Fitting a nanobody to a PaaI family thioesterase

The site on this PaaI family thioesterase posed a mixed chemical problem. Its strands, helices and loops placed greasy side chains among acidic ones and backbone polar groups, so a binder had to cover nonpolar surface while compensating any polar group it cut off from water. The structures were modelled, and each verdict of stronger, weaker or unchanged binding came from calculation rather than experiment.

Target sequence: MDIANAFLEHLGTRLVAWETGFCRLELDIEPRHLNRQSSLQGGVTATLLDAACGYAGLITDADGQPVNALTLMLSISYHARAQEGLLIAEGRVTGGGRRIYFASAELRTADGRLVATAQGTFKRS

Starting nanobody: QLQLVESGGGLVQAGGSMRLSCAASRNISPGRGGWHRQAPGKQRELVAKIVRDITDYADSVKGRFTISRDNTKNTVYLQMNSLKVEDTAVYYCAAFEVISSKTYWGQGTQVTVSS

A model of the two together, with the target as the first chain:
């Protein structure tokens, strides 16, 4: 947590809500996020969903420091294109224990249109 | 650029209460936020912090001060009860932006507790 995430920062990602088992990330779409068809690049979608799942399940150690997590599996379903405006990714822990957790995430436009969903498996250090 | 604006300070009698607010220029939930204070001739000290849903306080204010936040308003609060003259200080809010790992500070608001 105390180390910047350079990739997420480069994309312009913001963590706007973060509770036990839940997080919300936001991203304003810019030309650098788009593919040649002027639609959101699938890799950006994947990055947001992965981060939402990851942050949702982070815990703190005895010293109050975040415990890192690694993605073991991430499955993504792409539902709709997005070309502009605010993207909202919300991640939720759906199960697991101290070392392995499961999470899901949804990516939506500001007006609520579902862009993509994900579910994944994560390992805490 | 994230900006923090403190409000709610002023003059209060000992034993009284006061609520400070720290409004952020954009969504800054819920990494680490906090209040620090600096009395004349003293170093700035941590008063209260909130990390996600965990709060922590300096010993000198435990039981009297409560930190809270309202993510819908991008605002962090410090409720100060049973104020003492030694609580007189400039109070600064701080916010930690998780993705960038940057700490942002407000300009400070004066709290003066008269006997």
């Amino acid at each position: 947590m105390d180390i910047a995430n350079a990739f997420l920062e480069h994309l312009g990602t913001r963590l706007v809500a973060w509770e036990t088992g839940f997080c919300r990330l936001e991203l304003d779409i810019e030309p650098r996020h788009l593919n040649r068809q002027s639609s959101l690049q699938g890799g950006v979608t994947a990055t947001l969903l992965d981060a939402a799942c990851g942050y949702a399940g982070l815990i703190t150690d005895a010293d109050g420091q975040p415990v890192n997590a690694l993605t073991l599996m991430l499955s993504i379903s792409y539902h709709a294109r997005a070309q502009e405006g605010l993207l909202i990714a919300e991640g939720r822990v759906t199960g697991g224990g101290r070392r392995i957790y499961f999470a899901s995430a949804e990516l939506r436009t500001a007006d609520g249109r579902l862009v993509a969903t994900a579910q994944g498996t994560f390992k805490r250090s | 650029q994230l900006q923090l604006v403190e409000s709610g300070g002023g003059l209060v009698q000992a034993g009284g209460s006061m609520r400070l607010s720290c409004a952020a220029s954009r969504n800054i939930s819920p990494g680490r936020g906090g209040w620090h204070r600096q009395a004349p001739g003293k170093q700035r000290e941590l008063v209260a912090k909130i990390v996600r849903d965990i709060t922590d306080y300096a010993d000198s204010v435990k039981g009297r001060f409560t930190i809270s936040r309202d993510n819908t308003k991008n605002t962090v609060y410090l409720q100060m009860n049973s104020l003492k003259v030694e609580d007189t200080a400039v109070y600064y809010c701080a916010a930690f932006e998780v993705i960038s790992s940057k700490t942002y500070w407000g300009q400070g608001t004066q709290v003066t507790v008269s006997s």

Numbering is sequential along each chain, not an antibody scheme. In the starting model, the nanobody's third binding loop, CDR3, set Ile99 among target Leu8, Glu9, Thr13, Arg14 and Leu15. Pro30 in CDR1 lay along the target strand from Leu15 to Trp18, and Arg52 in CDR2 also met Trp18. Each step was compared with the parent sequence, meaning the best design up to that point.

The first step changed Arg26 to Gln in CDR1, Arg52 to Ile in CDR2, and Ser100 to Arg and Ser101 to Tyr in CDR3. The set was predicted to be harmful. Arg26 and Ser100 had only grazed the target, but Arg52 had hydrogen bonded to the backbone of target Leu58, and Ser101 to that of target Asp2. Losing those bonds may have mattered, though the variant could not be placed reliably and no single mutation could be blamed.

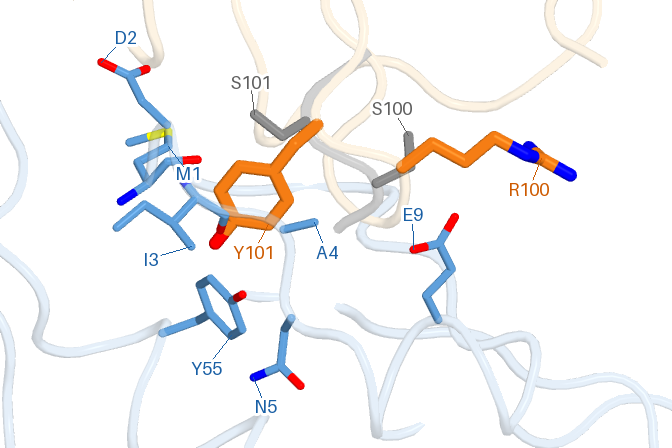
Ser101 to Tyr and Ser100 to Arg are overlaid on the earlier pose near target Asp2, Ala4 and Glu9, with old side chains gray, new ones orange and target residues blue. Each close-up shows one of several predicted models, with close polar atoms joined by dashes; the description keeps to bonds found in a majority of the models.

Arg52 to Val, on its own, was inferior by the score and left the starting sequence in place. Valine has neither arginine's reach nor its side-chain hydrogen bond donors. No convincing complex emerged, which suggested that CDR2 depended on the link to target Leu58 in this background.

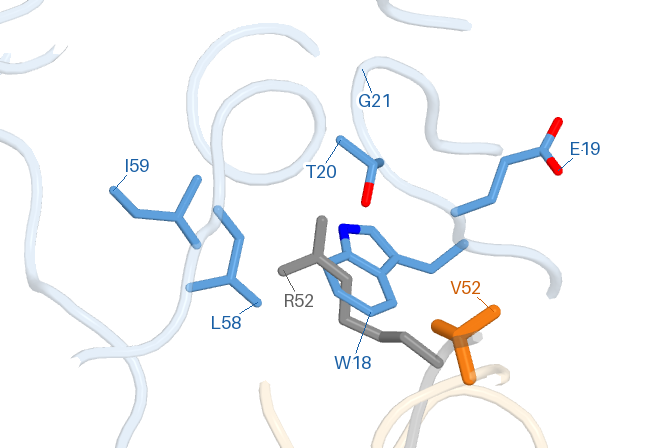
Arg52 to Val is shown with target Trp18, Glu19 and Leu58.

Next came Arg32 to Ile in CDR1 with Val98 to Pro in CDR3, a pair predicted to be helpful. Arg32 had brushed target Asp2, while Ile32 found no regular partner. Val98 had rested on target Leu15, Trp18 and Tyr55, whereas Pro98 met Ile3 and Leu15. The nanobody shifted, so that its Arg52 reached target Glu19 and its Glu97 met target Arg14 and bonded to the backbone of Leu15, while its Pro30 gave up much of the strand. The benefit could not be assigned to either mutation here, and both entered the parent sequence.

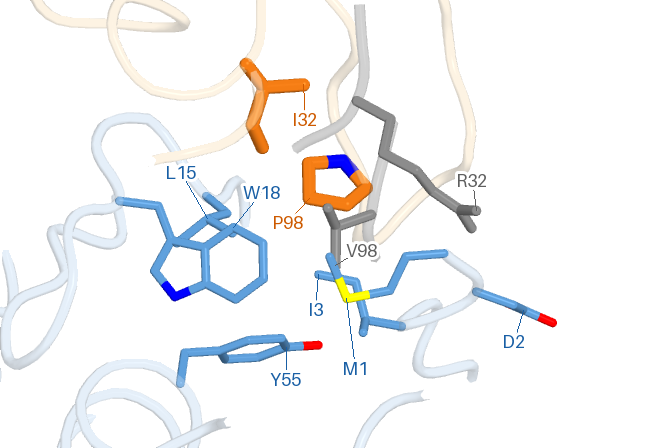
Val98 to Pro and Arg32 to Ile are shown with target Asp2, Ile3, Leu15, Trp18 and Tyr55.

Reverting Pro98 to Val was predicted to be harmless but brought no gain, so proline stayed. Valine kept target Ile3 and Leu15 and added Trp18 and Tyr55, while binder Glu97 lost its hold on the strand. Either compact nonpolar residue seemed to serve, hinting that the previous gain owed more to replacing Arg32.

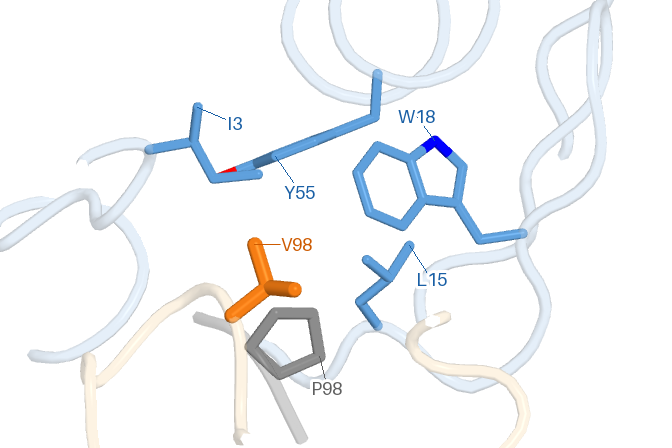
Pro98 to Val is shown with target Ile3, Leu15, Trp18 and Tyr55.

Combining Ile32 to Lys with Val51 to Phe in CDR2 gave a design that was inferior by the score. Lys32, like the isoleucine, made no lasting contact. Phe51 pressed against target Met1 and Trp18, which valine had only skimmed, but binder Arg52 lost target Glu19 and its bond to Leu58, and binder Arg69 lost a salt bridge to Glu19. The ring may have displaced CDR2, or restoring a positive charge at position 32 may have hurt. Neither mutation was kept.

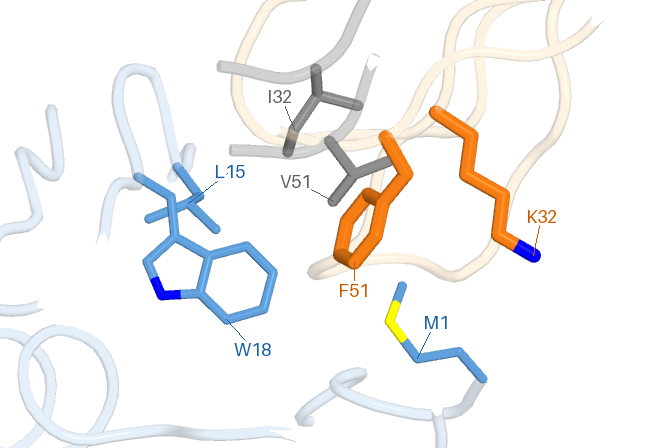
Val51 to Phe and Ile32 to Lys are shown with target Met1, Leu15 and Trp18.

Arg52 to Val was then tried in the updated parent sequence, where it was predicted to be harmful and was dropped. Arginine had lain against target Trp18 and Glu19 while bonding to the Leu58 backbone. Without it the model again found no dependable arrangement, as though CDR2 still needed that tether.

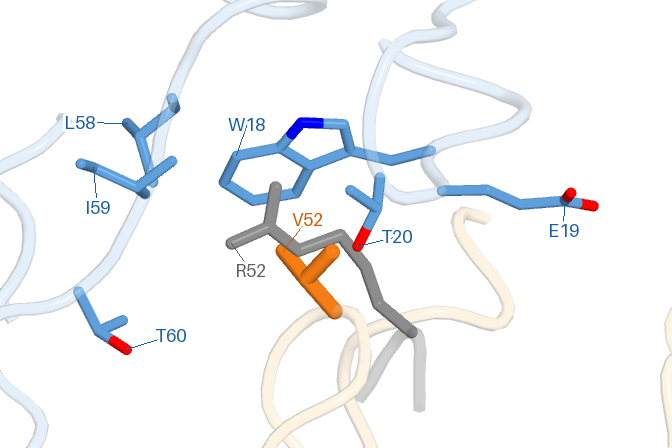
Arg52 to Val is shown with target Trp18, Glu19, Leu58 and Thr60.

The following step brought together Ser29 to Asn in CDR1, Arg52 to Val and Asp56 to Tyr in CDR2, and Ser101 to Gly in CDR3. It was superior by the score, and all four were carried forward. Asn29 touched the target strand only lightly, lacking Ser29's backbone bond to Val16, and position 101 remained marginal. Val52 kept target Trp18 and Glu19 without the Leu58 bond. Where Asp56 had had no stable partner, Tyr56 hydrogen bonded to target Thr60 and lay against Gly64.

The nanobody moved as well. Its Val51 met target Thr60, its Asp53 bonded to the backbone of target Thr20, and its Phe96 met target Ile3, while its Arg69 salt bridge and Glu97 strand contacts disappeared. A plausible reading was that a new grip on the target loop around Thr60 made the arginine dispensable, although this step alone could not establish that.

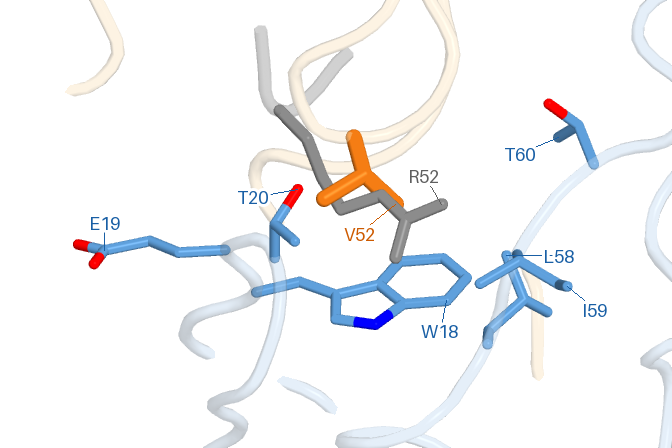
Arg52 to Val is shown with target Trp18, Glu19, Thr20, Leu58 and Thr60.

Pro98 to Met was predicted to be harmful. Methionine retained target Ile3, Leu15 and a backbone bond with Ala4, but exchanged Trp18 for Tyr55 and Leu58. Some contacts appeared elsewhere, yet binder Ile32 came off target Trp18, binder Val52 left Glu19, and binder Asp53 lost its bond to Thr20. Since valine had been tolerated earlier, the likely trouble was a longer, more flexible side chain disturbing the neighboring loops. Proline was retained.

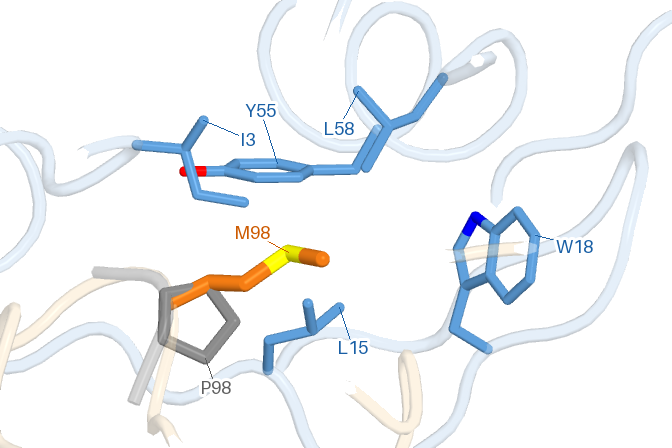
Pro98 to Met is shown with target Ile3, Leu15, Trp18, Tyr55 and Leu58.

Changing Gly33 to Leu in CDR1 was predicted to be helpful and produced a new parent sequence. Neither residue engaged the target consistently, and the added contact was elsewhere, between binder Tyr56 and target Asp63. The contacts therefore explained little. Leucine allows fewer backbone shapes than glycine and may have steadied the nanobody itself.

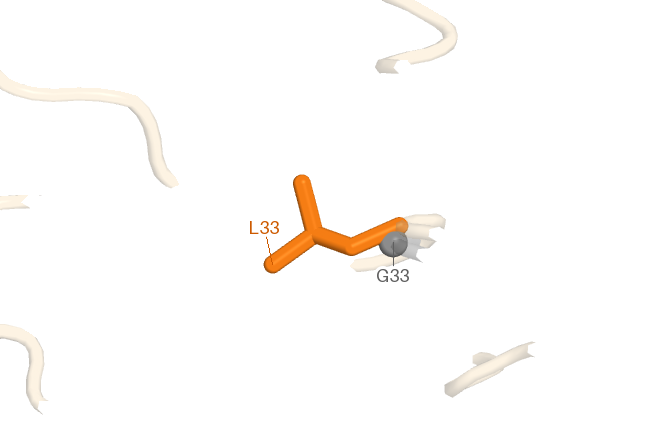
Gly33 to Leu is shown, with no target residue near enough to draw.

Ile99 to Trp in CDR3 was far inferior by the score and was discarded. Isoleucine had nestled among target Leu8, Glu9, Thr13, Arg14, Leu15 and Tyr55, with its backbone bonded to that of Asn5. Tryptophan kept most of those neighbors, reached target Leu25 and bonded to the Thr13 backbone, but lost the pairing with Asn5. The bulky ring probably fitted only by pulling the CDR3 backbone out of position.

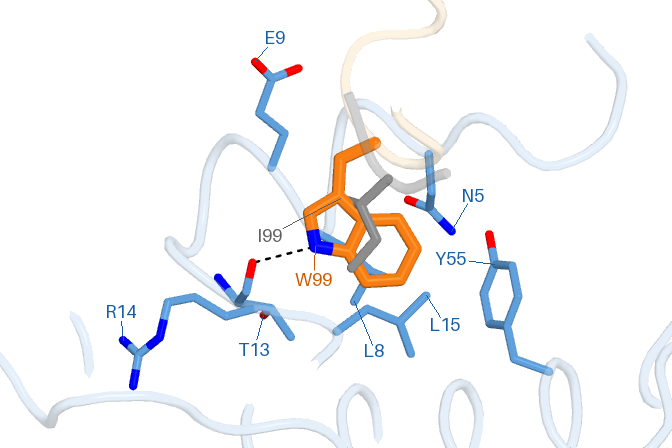
Ile99 to Trp is shown with target Asn5, Leu8, Thr13, Leu15 and Tyr55.

Returning Tyr56 to Asp was predicted to be very harmful, so tyrosine stayed. Aspartate lost the hydrogen bond to target Thr60 and scarcely reached Asp63 and Gly64, and binder Asp53 let go of target Thr20. A short carboxylate cannot cover a loop as an aromatic ring can, and the target's Asp61 and Asp63 may have repelled it. This reversal isolated one of the four earlier mutations and supported a major role for Tyr56.

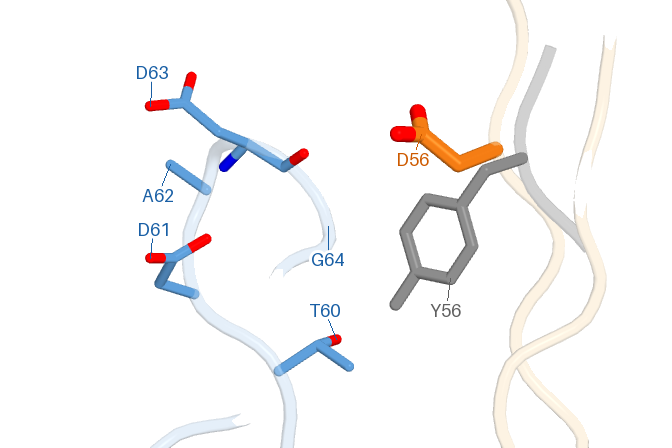
Tyr56 to Asp is shown with the target loop from Thr60 to Gly64.

With Lys49 to Arg in CDR2, the change was predicted to be harmless, though it offered no advantage and was not adopted. Lysine had touched target Gly64 and bonded to its backbone. Arginine instead met target Met1 and bonded to Gln65, while binder Tyr56 lost its bond to Thr60. This looked like an even trade, and it suggested that tyrosine's value went beyond that hydrogen bond.

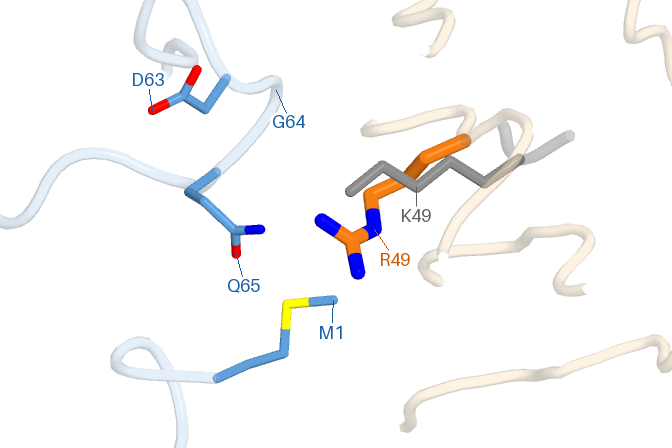
Lys49 to Arg is shown with target Met1, Gly64 and Gln65.

Phe96 to Pro in CDR3 came out inferior by the score and was set aside. Phenylalanine had covered target Met1 and Ile3, but proline reached only Met1, and the bond from binder Asp53 to target Thr20 was lost. Reduced nonpolar coverage was a likely cause, perhaps along with proline's restriction of the backbone.

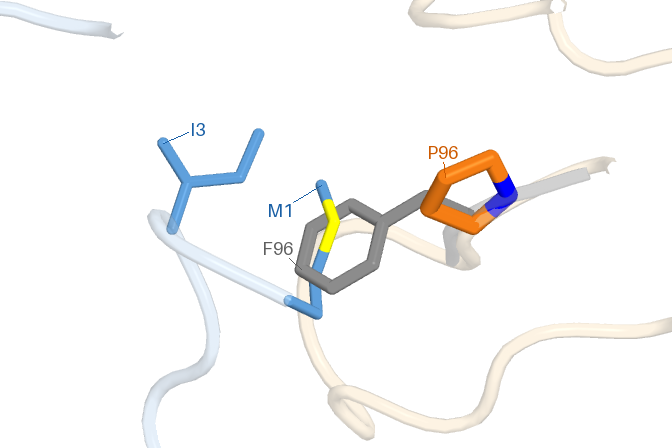
Phe96 to Pro is shown with target Met1 and Ile3.

Ile99 to His was predicted to be strongly harmful, leaving the parent sequence unchanged. The variant had no trustworthy placement, so its contacts could not be read. Polar, flat histidine presumably made a poor substitute beside target Leu8, Leu15 and Tyr55. Taken with the tryptophan result, this pointed to a need for both isoleucine's shape and its aliphatic character.

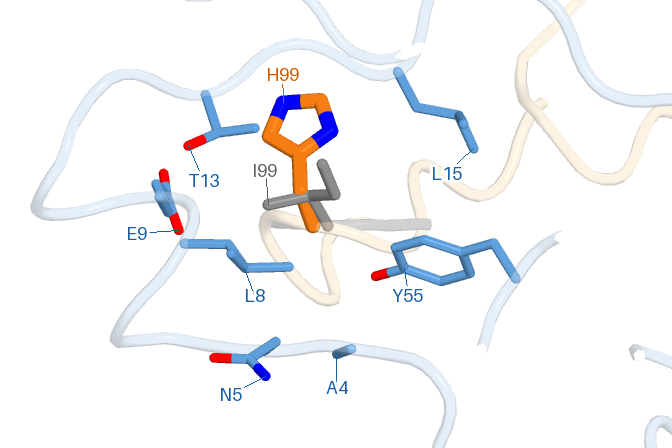
Ile99 to His is shown with target Asn5, Leu8, Leu15 and Tyr55.

Gly31 to Leu in CDR1 was superior by the score and joined the parent sequence. Position 31 had no persistent target contact before or after, but its neighbors gained some. Binder Asn27 bonded to the backbone of target Val16, and binder Asn29 settled against target Ala17 and bonded to the backbone of Trp18. Replacing glycine may have favored a loop shape that presented both asparagines to the strand.

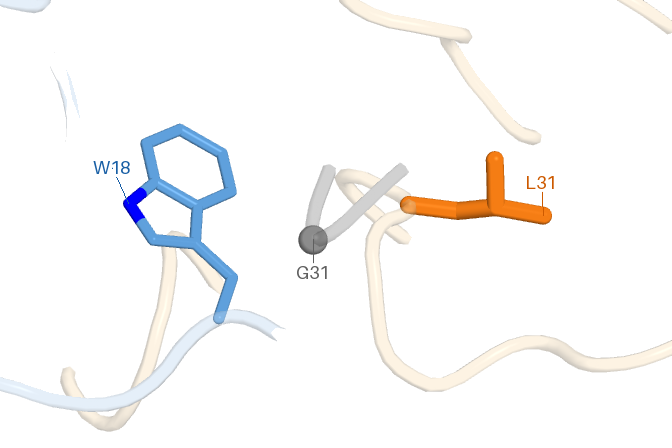
Gly31 to Leu is shown with target Trp18.

Restoring Val52 to Arg was predicted to be harmless, with no gain, and valine remained. Arginine kept target Trp18 and Glu19 and recovered the Leu58 backbone bond, but binder Val51 left target Thr60 and binder Asp53 lost its bond to the Thr20 backbone. The residue that had once seemed essential was now optional, probably because CDR2 had other support.

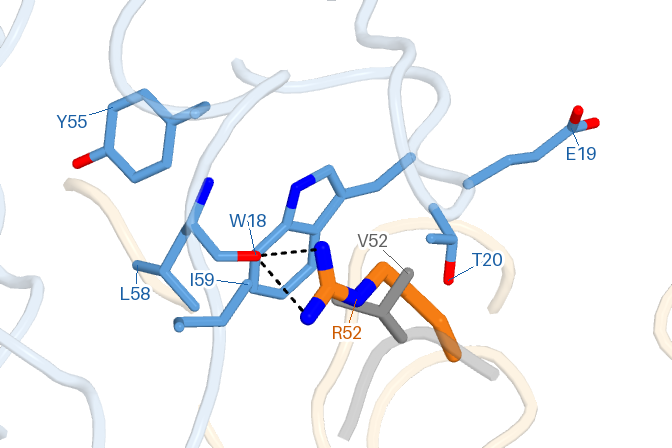
Val52 to Arg is shown with target Trp18, Glu19, Thr20 and Leu58.

The best design overall carried Ser29 to Asn, Gly31 to Leu, Arg32 to Ile, Gly33 to Leu, Arg52 to Val, Asp56 to Tyr, Val98 to Pro and Ser101 to Gly. It was far superior to the start by the score, and its interface was predicted with confidence.

Final nanobody: QLQLVESGGGLVQAGGSMRLSCAASRNINPLILGWHRQAPGKQRELVAKIVVDITYYADSVKGRFTISRDNTKNTVYLQMNSLKVEDTAVYYCAAFEPISGKTYWGQGTQVTVSS

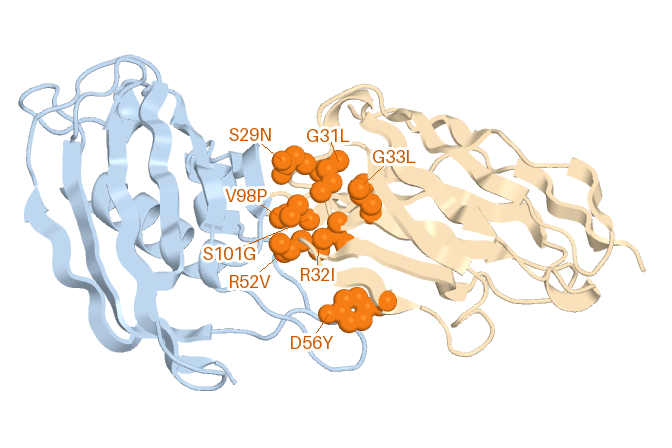
The whole final complex is shown with the target pale blue, the binder pale orange and the side chains that differ from the start as orange spheres.

For this target, the predictions favored two main anchors. One was binder Ile99, an aliphatic side chain among target Leu8, Leu15 and Tyr55, with its backbone paired to Asn5. The other was binder Tyr56, an aromatic ring across the target loop from Thr60 to Gly64. Around them, the models preferred Phe96 over target Ile3, a compact proline or valine at binder position 98, and nonpolar Ile32 beside target Trp18. Lysine and arginine both served at binder position 49, while valine matched arginine at 52 only in designs that also carried Tyr56. Leucine was favored over glycine at binder positions 31 and 33, apparently by shaping CDR1, whose Asn27 and Asn29 bonded to the target's strand backbone. The predictions argued against tryptophan or histidine at 99, aspartate at 56, methionine at 98, proline at 96, Lys32 paired with Phe51, and removing Arg52 before CDR2 had another hold on the target.